Nanobody substitutions against a Pseudonocardia NIPSNAP family protein

The starting design is a 125-residue nanobody that sets all three CDR loops against the strands and helices of a NIPSNAP family protein from Pseudonocardia. Nothing here is measured: structures and outcomes alike are computed predictions.

Target sequence: MLFELREYTVVPGRLPALIARFNDHTLGLFDKHGFDVAFMSHTEFGENSLGEVVYAVRRESYQQMQDGWSKFLADPEWQRVKADSERDGPLNGAVRRRLLNTAPFDAGREA

Starting design: QVQLVESGGGLVQAGGSLRLSCAASGFAFMIDTSAWFRRAPGKEREFVAAILIFSGRTYYADSVKGRFTISRDHAKNTVSLQMNSLRPEDTAVYYCAASFIENLRPYLERNYDYWGQGTRVTVSA

This is the structural model for those sequences.
Amino acid sequence: MLFELREYTVVPGRLPALIARFNDHTLGLFDKHGFDVAFMSHTEFGENSLGEVVYAVRRESYQQMQDGWSKFLADPEWQRVKADSERDGPLNGAVRRRLLNTAPFDAGREA
Amino acid sequence: QVQLVESGGGLVQAGGSLRLSCAASGFAFMIDTSAWFRRAPGKEREFVAAILIFSGRTYYADSVKGRFTISRDHAKNTVSLQMNSLRPEDTAVYYCAASFIENLRPYLERNYDYWGQGTRVTVSA
């Protein structure tokens, strides 16, 4: 099973605004575009706990992931939301991405 | 791996225009930042322009702002640099660079994991 893990470093002071954009707009747009969000979180304790959003999307393939993002980024509603929310500067600094595969562990999971 | 191949370099007179392209292959779907750097004869490699894929933000060195435009074709995994009003000091080897991280400091050479071999641009007086 494939997961796309995304880790957003938040611009200092912008965490509430980034969370609000996810809650008010981004999660609905993910649903519109068929994204299977496994979880949505922020880092409460530990490394980067001062400002980090972490979420995972279940992916059927790397091609399905690429096609999904292309459609999402081209959506005029997303473009408007992003422009409006970032009129005073970006909400996040870096976005790191990991593509995770559970297949190496599937044989032992149901023992 | 990602392979980057630049094209579009050549000889042009001052005041002219060129369009550079960078084609990405392999794991190109992992690229989140694309950039152009250049190295003039006898100088250190310097930042020219960058584009952040998810945010759509663009960045330019002061020396090229208003004359150069970076853009990306999402369908073809290509990045272009439109260079207008070229000057003799724009003469350099131009390198395409890519990173798997979207970063607000795209001018830093060390943030890029993959580099093309470069394409030469010569601007005659």
């Amino acid at each position: 099973m494939l997961f796309e893990l995304r880790e957003y470093t938040v611009v200092p002071g912008r965490l509430p605004a980034l969370i609000a954009r996810f809650n008010d707009h981004t999660l609905g747009l993910f649903d519109k575009h068929g994204f299977d969000v496994a979880f949505m979180s922020h880092t409460e304790f530990g490394e980067n706990s001062l400002g980090e959003v972490v979420y995972a999307v279940r992916r059927e393939s790397y091609q399905q992931m690429q096609d999904g993002w292309s459609k999402f980024l081209a959506d005029p509603e997303w473009q408007r939301v992003k422009a409006d929310s970032e009129r005073d500067g970006p909400l996040n600094g870096a976005v790191r991405r990991r593509l995770l595969n559970t297949a190496p562990f599937d044989a032992g999971r149901e023992a | 791996q990602v392979q980057l191949v630049e094209s579009g370099g050549g000889l042009v007179q001052a005041g002219g225009s060129l369009r550079l392209s960078c084609a990405a292959s392999g794991f190109a779907f992992m690229i989140d930042t694309s950039a152009w750097f250049r190295r003039a004869p006898g100088k250190e490699r310097e930042f020219v322009a960058a584009i952040l894929i998810f945010s759509g933000r663009t960045y330019y060195a002061d020396s090229v702002k208003g004359r150069f435009t970076i853009s990306r074709d999402h369908a073809k995994n290509t990045v272009s640099l439109q260079m207008n009003s070229l000057r003799p000091e724009d003469t350099a080897v131009y390198y395409c660079a890519a990173s798997f991280i979207e970063n607000l400091r795209p001018y830093l050479e060390r943030n890029y994991d993959y580099w093309g071999q470069g394409t030469r641009v010569t601007v005659s007086a």

Numbering is sequential along each chain. In CDR1, Phe29 rests against target Tyr62, Met65 and Gln66, while Asp32 pairs with target Arg97. In CDR2, Phe54 meets target Arg6, Trp69 and Leu73, and Arg57 pairs with target Glu86. CDR3 follows a target strand, with a main-chain hydrogen bond between Glu102 and target Val95.

Design 1. With Phe29Tyr + Phe54Leu in place, the binder is predicted to bind worse than the starting design. The complex cannot be placed reliably. An added hydroxyl at 29 or the missing ring at 54 could disturb packing against the target helices.

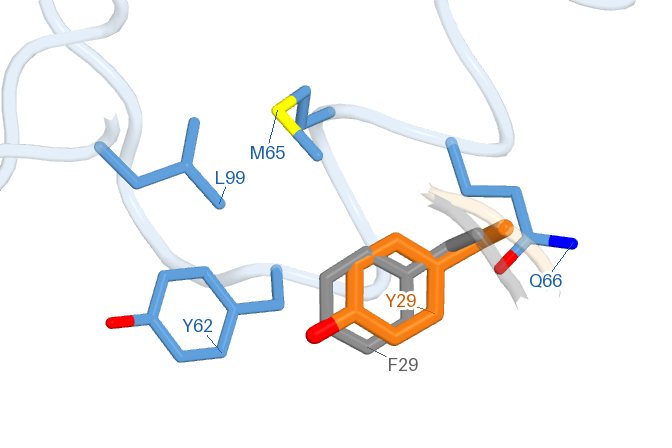
Phe29Tyr overlaid on the earlier pose, old side chain gray and new orange, with target Tyr62, Met65, Gln66 and Leu99 in blue. Here and below, any dashes link polar atoms that lie close in one sampled model; the discussion ignores those that don't recur across predictions.

Design 2. Predicted affinity after Arg57Lys + Glu102His is reduced. Lysine keeps the charge that pairs with target Glu86, and histidine could in principle keep the backbone bond to target Val95, but no dependable pose shows whether either contact survives.

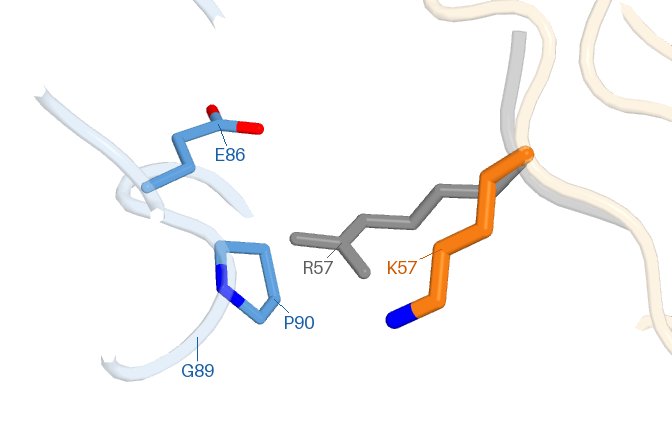
Arg57Lys overlaid on the earlier pose, near target Glu86, Gly89 and Pro90.

Design 3. Applied to the starting design, Met30Glu + Leu104Tyr is predicted to be detrimental to binding. Met30 originally touches target Leu99, and Leu104 lies on target Pro90 and Gly93. The new arrangement is uncertain; charge at the first site or bulk at the second may fit poorly.

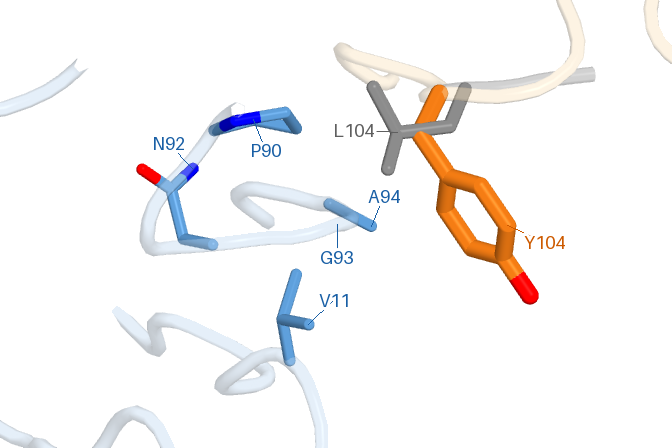
Leu104Tyr with target Val11, Pro90, Asn92, Gly93 and Ala94.

Design 4. Modelled binding after Asn103Ser is improved. Asn103 only grazes target Gly93, and serine holds no consistent contact, so the interface does not explain the gain. The smaller residue may suit the shape of CDR3. This design becomes the current lead.

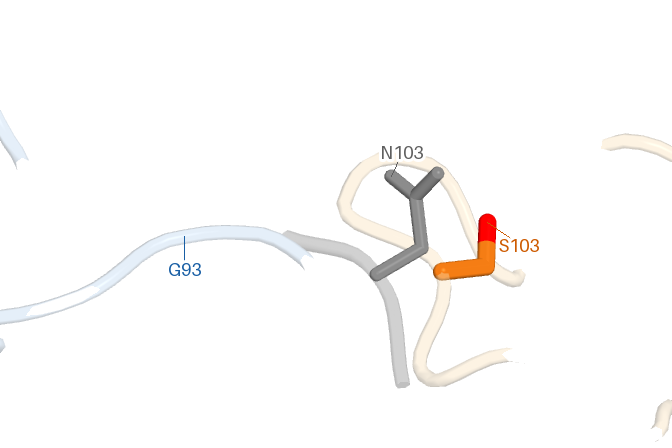
Asn103Ser beside target Gly93.

Design 5. Binding after Met30Ala + Ile101Leu + Leu104His is predicted to be far worse than that of the current lead. In the lead, Met30 and Leu104 contact target Leu99 and Gly93 respectively, and Ile101 brushes target Val95. The variant has no reliable placement, so lost hydrophobic packing is only a possible cause.

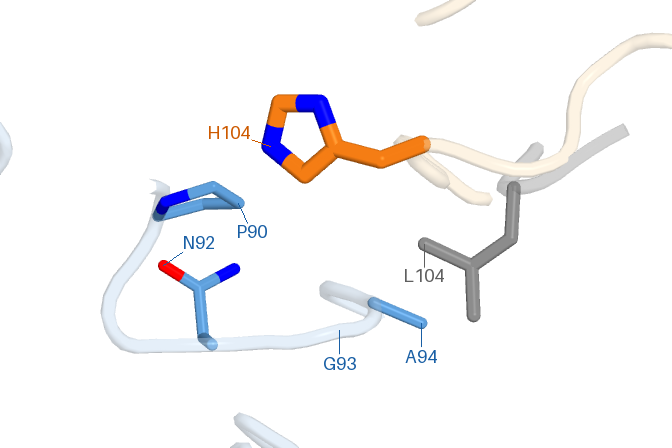
Leu104His with target Pro90, Asn92, Gly93 and Ala94.

Design 6. With Asp32Ser + Ile101Gln in place, the binder is expected to bind better. Ser32 gives up the salt bridge to target Arg97. Where isoleucine hardly reached the target, Gln101 lies against target Arg96 and hydrogen-bonds to the backbone of target Arg97. Framework His74 also gains contact with target Gln66. An amide suits exposed strand backbone and may outweigh the lost ion pair, though neither substitution is tested alone. Both carry forward.

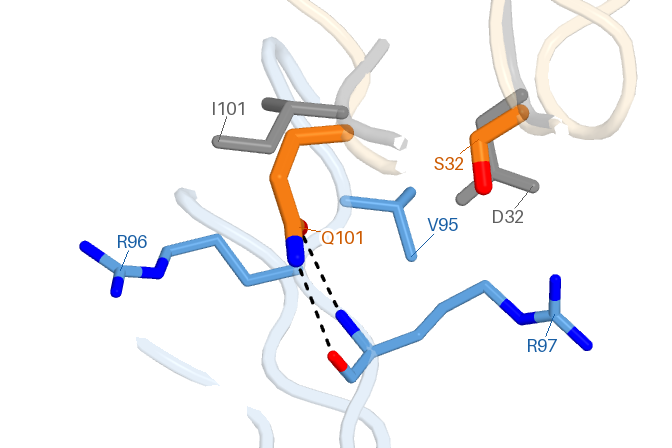
Ile101Gln and Asp32Ser with target Val95, Arg96 and Arg97.

Design 7. Computed affinity after Leu52Thr + Arg105Glu is improved. Neither position steadily touches the target before or after, so the effect is presumably indirect. Elsewhere, Met30 gains contact with target Arg97 and Arg57 bonds to the backbone of target Asn92, while Phe29 and Glu102 lose some contacts. The pair joins the current lead.

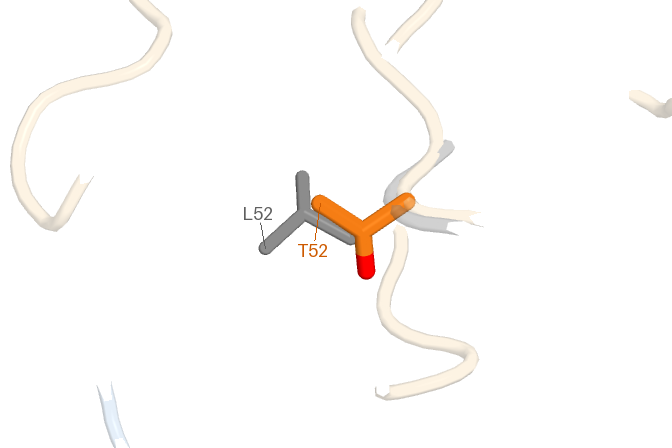
Leu52Thr, with no target residue near enough to draw.

Design 8. Applied to the current lead, Thr33Ser + Arg57Asn + Thr58Ile is predicted to benefit binding. Asn57 drops arginine's contact with target Pro90 but keeps the hydrogen bonds to the backbone of target Asn92 and Gly93, perhaps at less cost in flexibility. Positions 33 and 58 stay off the interface. Ser32 now bonds to target Arg97, and Phe29 and Phe54 reach target Leu99 and Val95 respectively. All three substitutions are kept, their separate shares unknown.

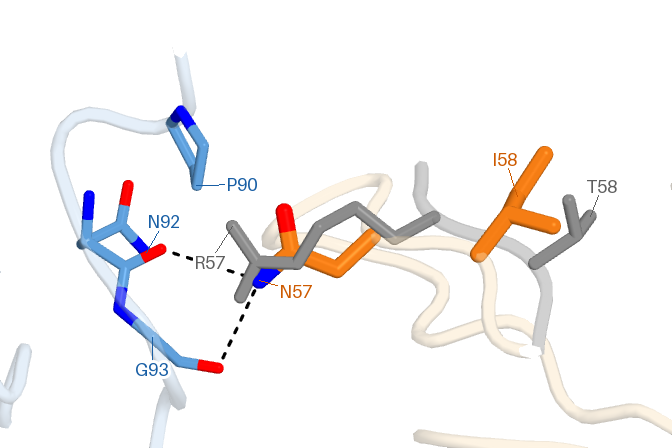
Arg57Asn and Thr58Ile with target Pro90, Asn92 and Gly93.

Design 9. Modelled binding after Ile53Gly is sharply reduced, and no trustworthy pose emerges. Ile53 only skims target Leu73, too little to explain such a drop. Glycine may loosen CDR2 and unsettle the neighboring Phe54.

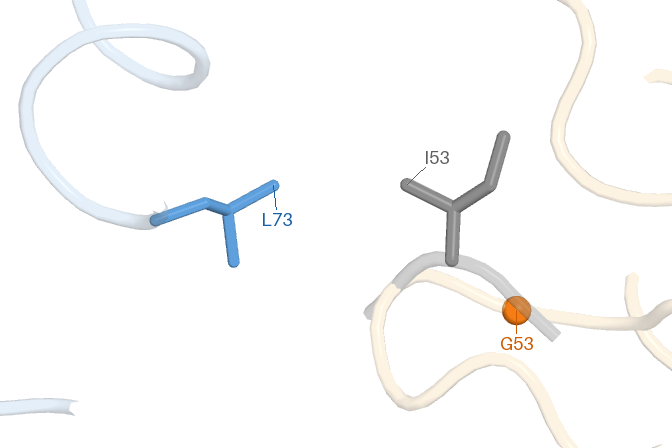
Ile53Gly beside target Leu73.

Design 10. Predicted binding after Asn57Arg + Gln101Ile is worse than that of the current lead. Arg57 recovers the salt bridge to target Glu86 but loses the backbone bond to target Gly93. Ile101 still touches target Arg96, yet its side chain cannot bond to the backbone of target Arg97. These backbone bonds appear more useful than the ion pair.

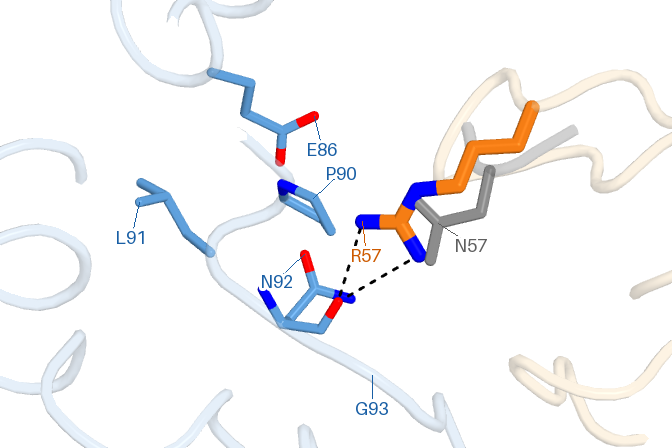
Asn57Arg with target Glu86 and Pro90 through Gly93.

Design 11. With Gly56Asp + Ser103Tyr in place, the binder is expected to bind worse. Both larger residues remain marginal, Asp56 near target Lys82 and Tyr103 near target Gly93 and Ala94. Target Val95 loses its packing with Phe54 and a hydrogen bond from Glu102, suggesting that the loops shift without compensation.

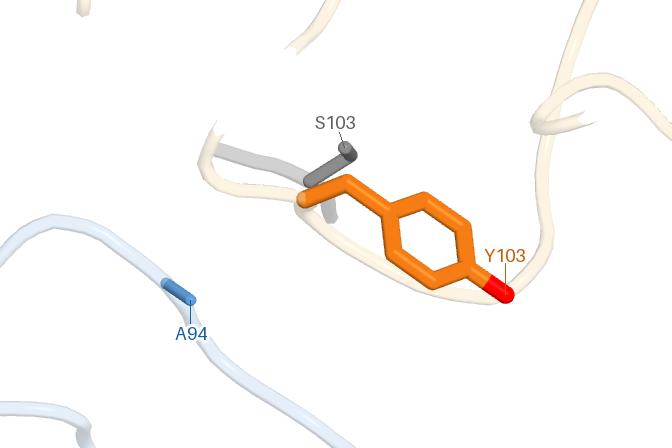
Ser103Tyr beside target Ala94.

Design 12. Predicted affinity after Phe54Gln + Gly56Gln is reduced. Gln54 hydrogen-bonds to target Arg6 but leaves target Trp69 and Leu73. Gln56 reaches further than glycine, touching target Leu73 and bonding to target Trp78 and Lys82. The new polar contacts apparently cannot replace an aromatic ring in this largely hydrophobic site.

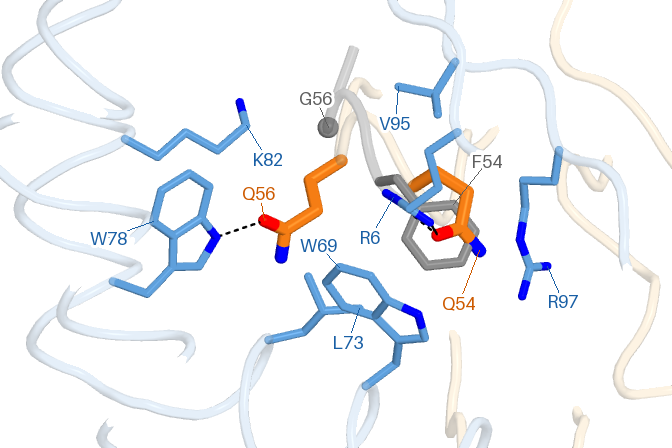
Phe54Gln and Gly56Gln with target Arg6, Trp69, Leu73, Trp78 and Lys82.

Design 13. Applied alone, Phe29Leu is predicted to be detrimental to binding. Leucine retains contact with target Tyr62, Met65 and Gln66, but loses target Leu99 and the backbone hydrogen bond to target Gln66. Hydrophobicity alone seems insufficient: the ring probably supplies the reach to span helix and strand.

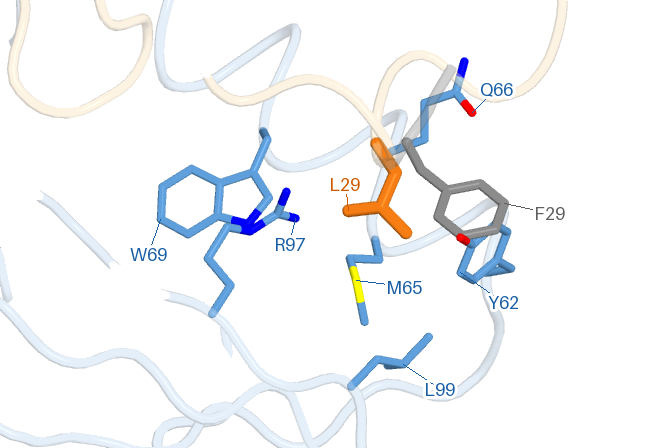
Phe29Leu with target Tyr62, Met65, Gln66, Arg97 and Leu99.

Design 14. Computed binding after Gly56Arg + Gln101Asp is reduced. Arg56 settles against target Lys82, bringing like charges together. Asp101 keeps the backbone bond to target Arg97 but no longer packs against that residue, and Phe29, Ser32 and Phe54 each lose contact. Either repulsion or the shorter side chain could contribute.

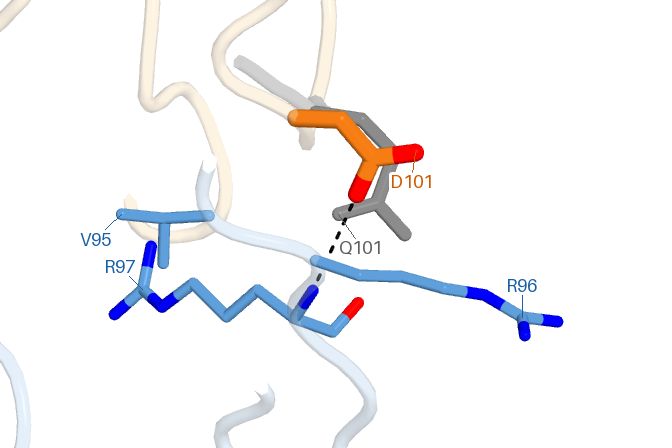
Gln101Asp with target Val95, Arg96 and Arg97.

Design 15. Binding after Ser32Asp + Asn57Tyr + Glu105Arg is predicted to be far worse than that of the current lead. Asp32 restores the salt bridge to target Arg97, and Tyr57 bonds to target Glu86 and covers target Pro90. However, the bond to target Gly93 disappears, Phe100 leaves target Arg97 and Leu99, and Gln101 leaves target Arg96. A looser CDR3 may contribute, though the contacts do not fully explain so large a fall.

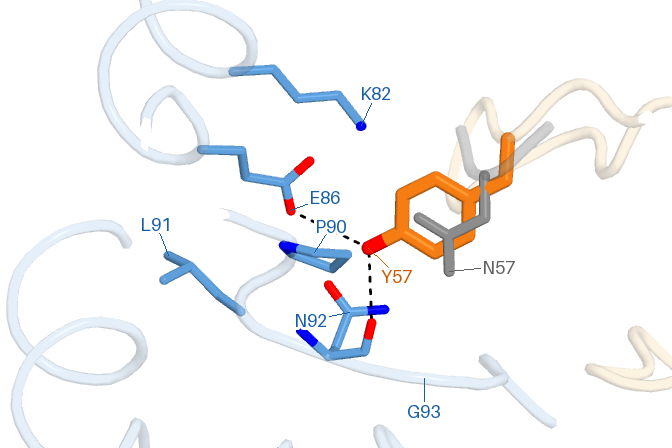
Asn57Tyr with target Lys82, Glu86 and Pro90 through Gly93.

Design 16. With Phe29Met + Phe54Met + Ser103Arg in place, the binder is expected to bind far worse. Met29 retains only target Tyr62 and Gln66, Met54 only target Trp69, and position 103 remains peripheral. Flexible methionines seem unable to fill the spaces that the flat rings occupy.

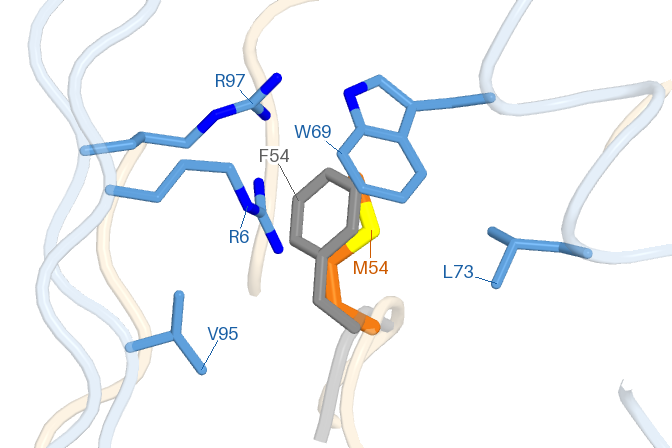
Phe54Met with target Arg6, Trp69, Leu73, Val95 and Arg97.

Design 17. Predicted affinity after Gln101Tyr + Glu102Arg is greatly reduced. The original pair grips target Ala94 through Arg97, whereas the variant cannot be positioned with confidence. Bulkier side chains, with added positive charge near target Arg96 and Arg97, may disrupt this strand contact.

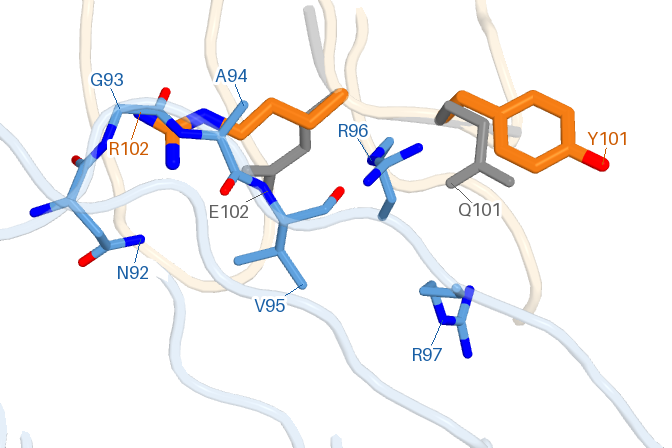
Glu102Arg and Gln101Tyr overlaid on the earlier pose, with target Asn92 through Arg97.

The best overall is design 8, predicted to bind far better than the start and modelled with a confident interface. It carries Asp32Ser + Thr33Ser + Leu52Thr + Arg57Asn + Thr58Ile + Ile101Gln + Asn103Ser + Arg105Glu.

Final design: QVQLVESGGGLVQAGGSLRLSCAASGFAFMISSSAWFRRAPGKEREFVAAITIFSGNIYYADSVKGRFTISRDHAKNTVSLQMNSLRPEDTAVYYCAASFQESLEPYLERNYDYWGQGTRVTVSA

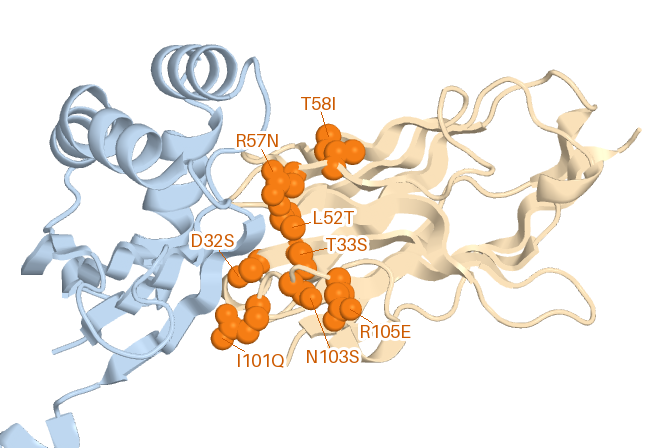
The final complex, target pale blue and binder pale orange, with side chains that differ from the start as orange spheres.

The predictions favor two aromatic anchors that bridge the target's helices and strands: Phe29 against target Tyr62, Met65, Gln66 and Leu99, and Phe54 among target Arg6, Trp69, Leu73, Val95 and Arg97. Around them, they favor polar side chains that bond to target backbone: Asn57 to target Asn92 and Gly93, Gln101 to target Arg97, and Glu102 to target Val95. Ser32 adds a small hydrogen-bonding partner for target Arg97, while hydrophobic Phe100 and Leu104 flank the CDR3 contact. Ile53 and a small Ser103 are preferred despite scant contact, possibly for loop shape.

The predictions disfavor replacing the anchor rings with aliphatic or polar side chains, placing glycine at 53, and adding bulk at 56 or across 101 to 104, although much of this evidence comes from combined substitutions. Designs that restore salt bridges to target Glu86 or Arg97 fare worse, so the modelled preference is to preserve ring packing and backbone hydrogen bonds ahead of pairing charges.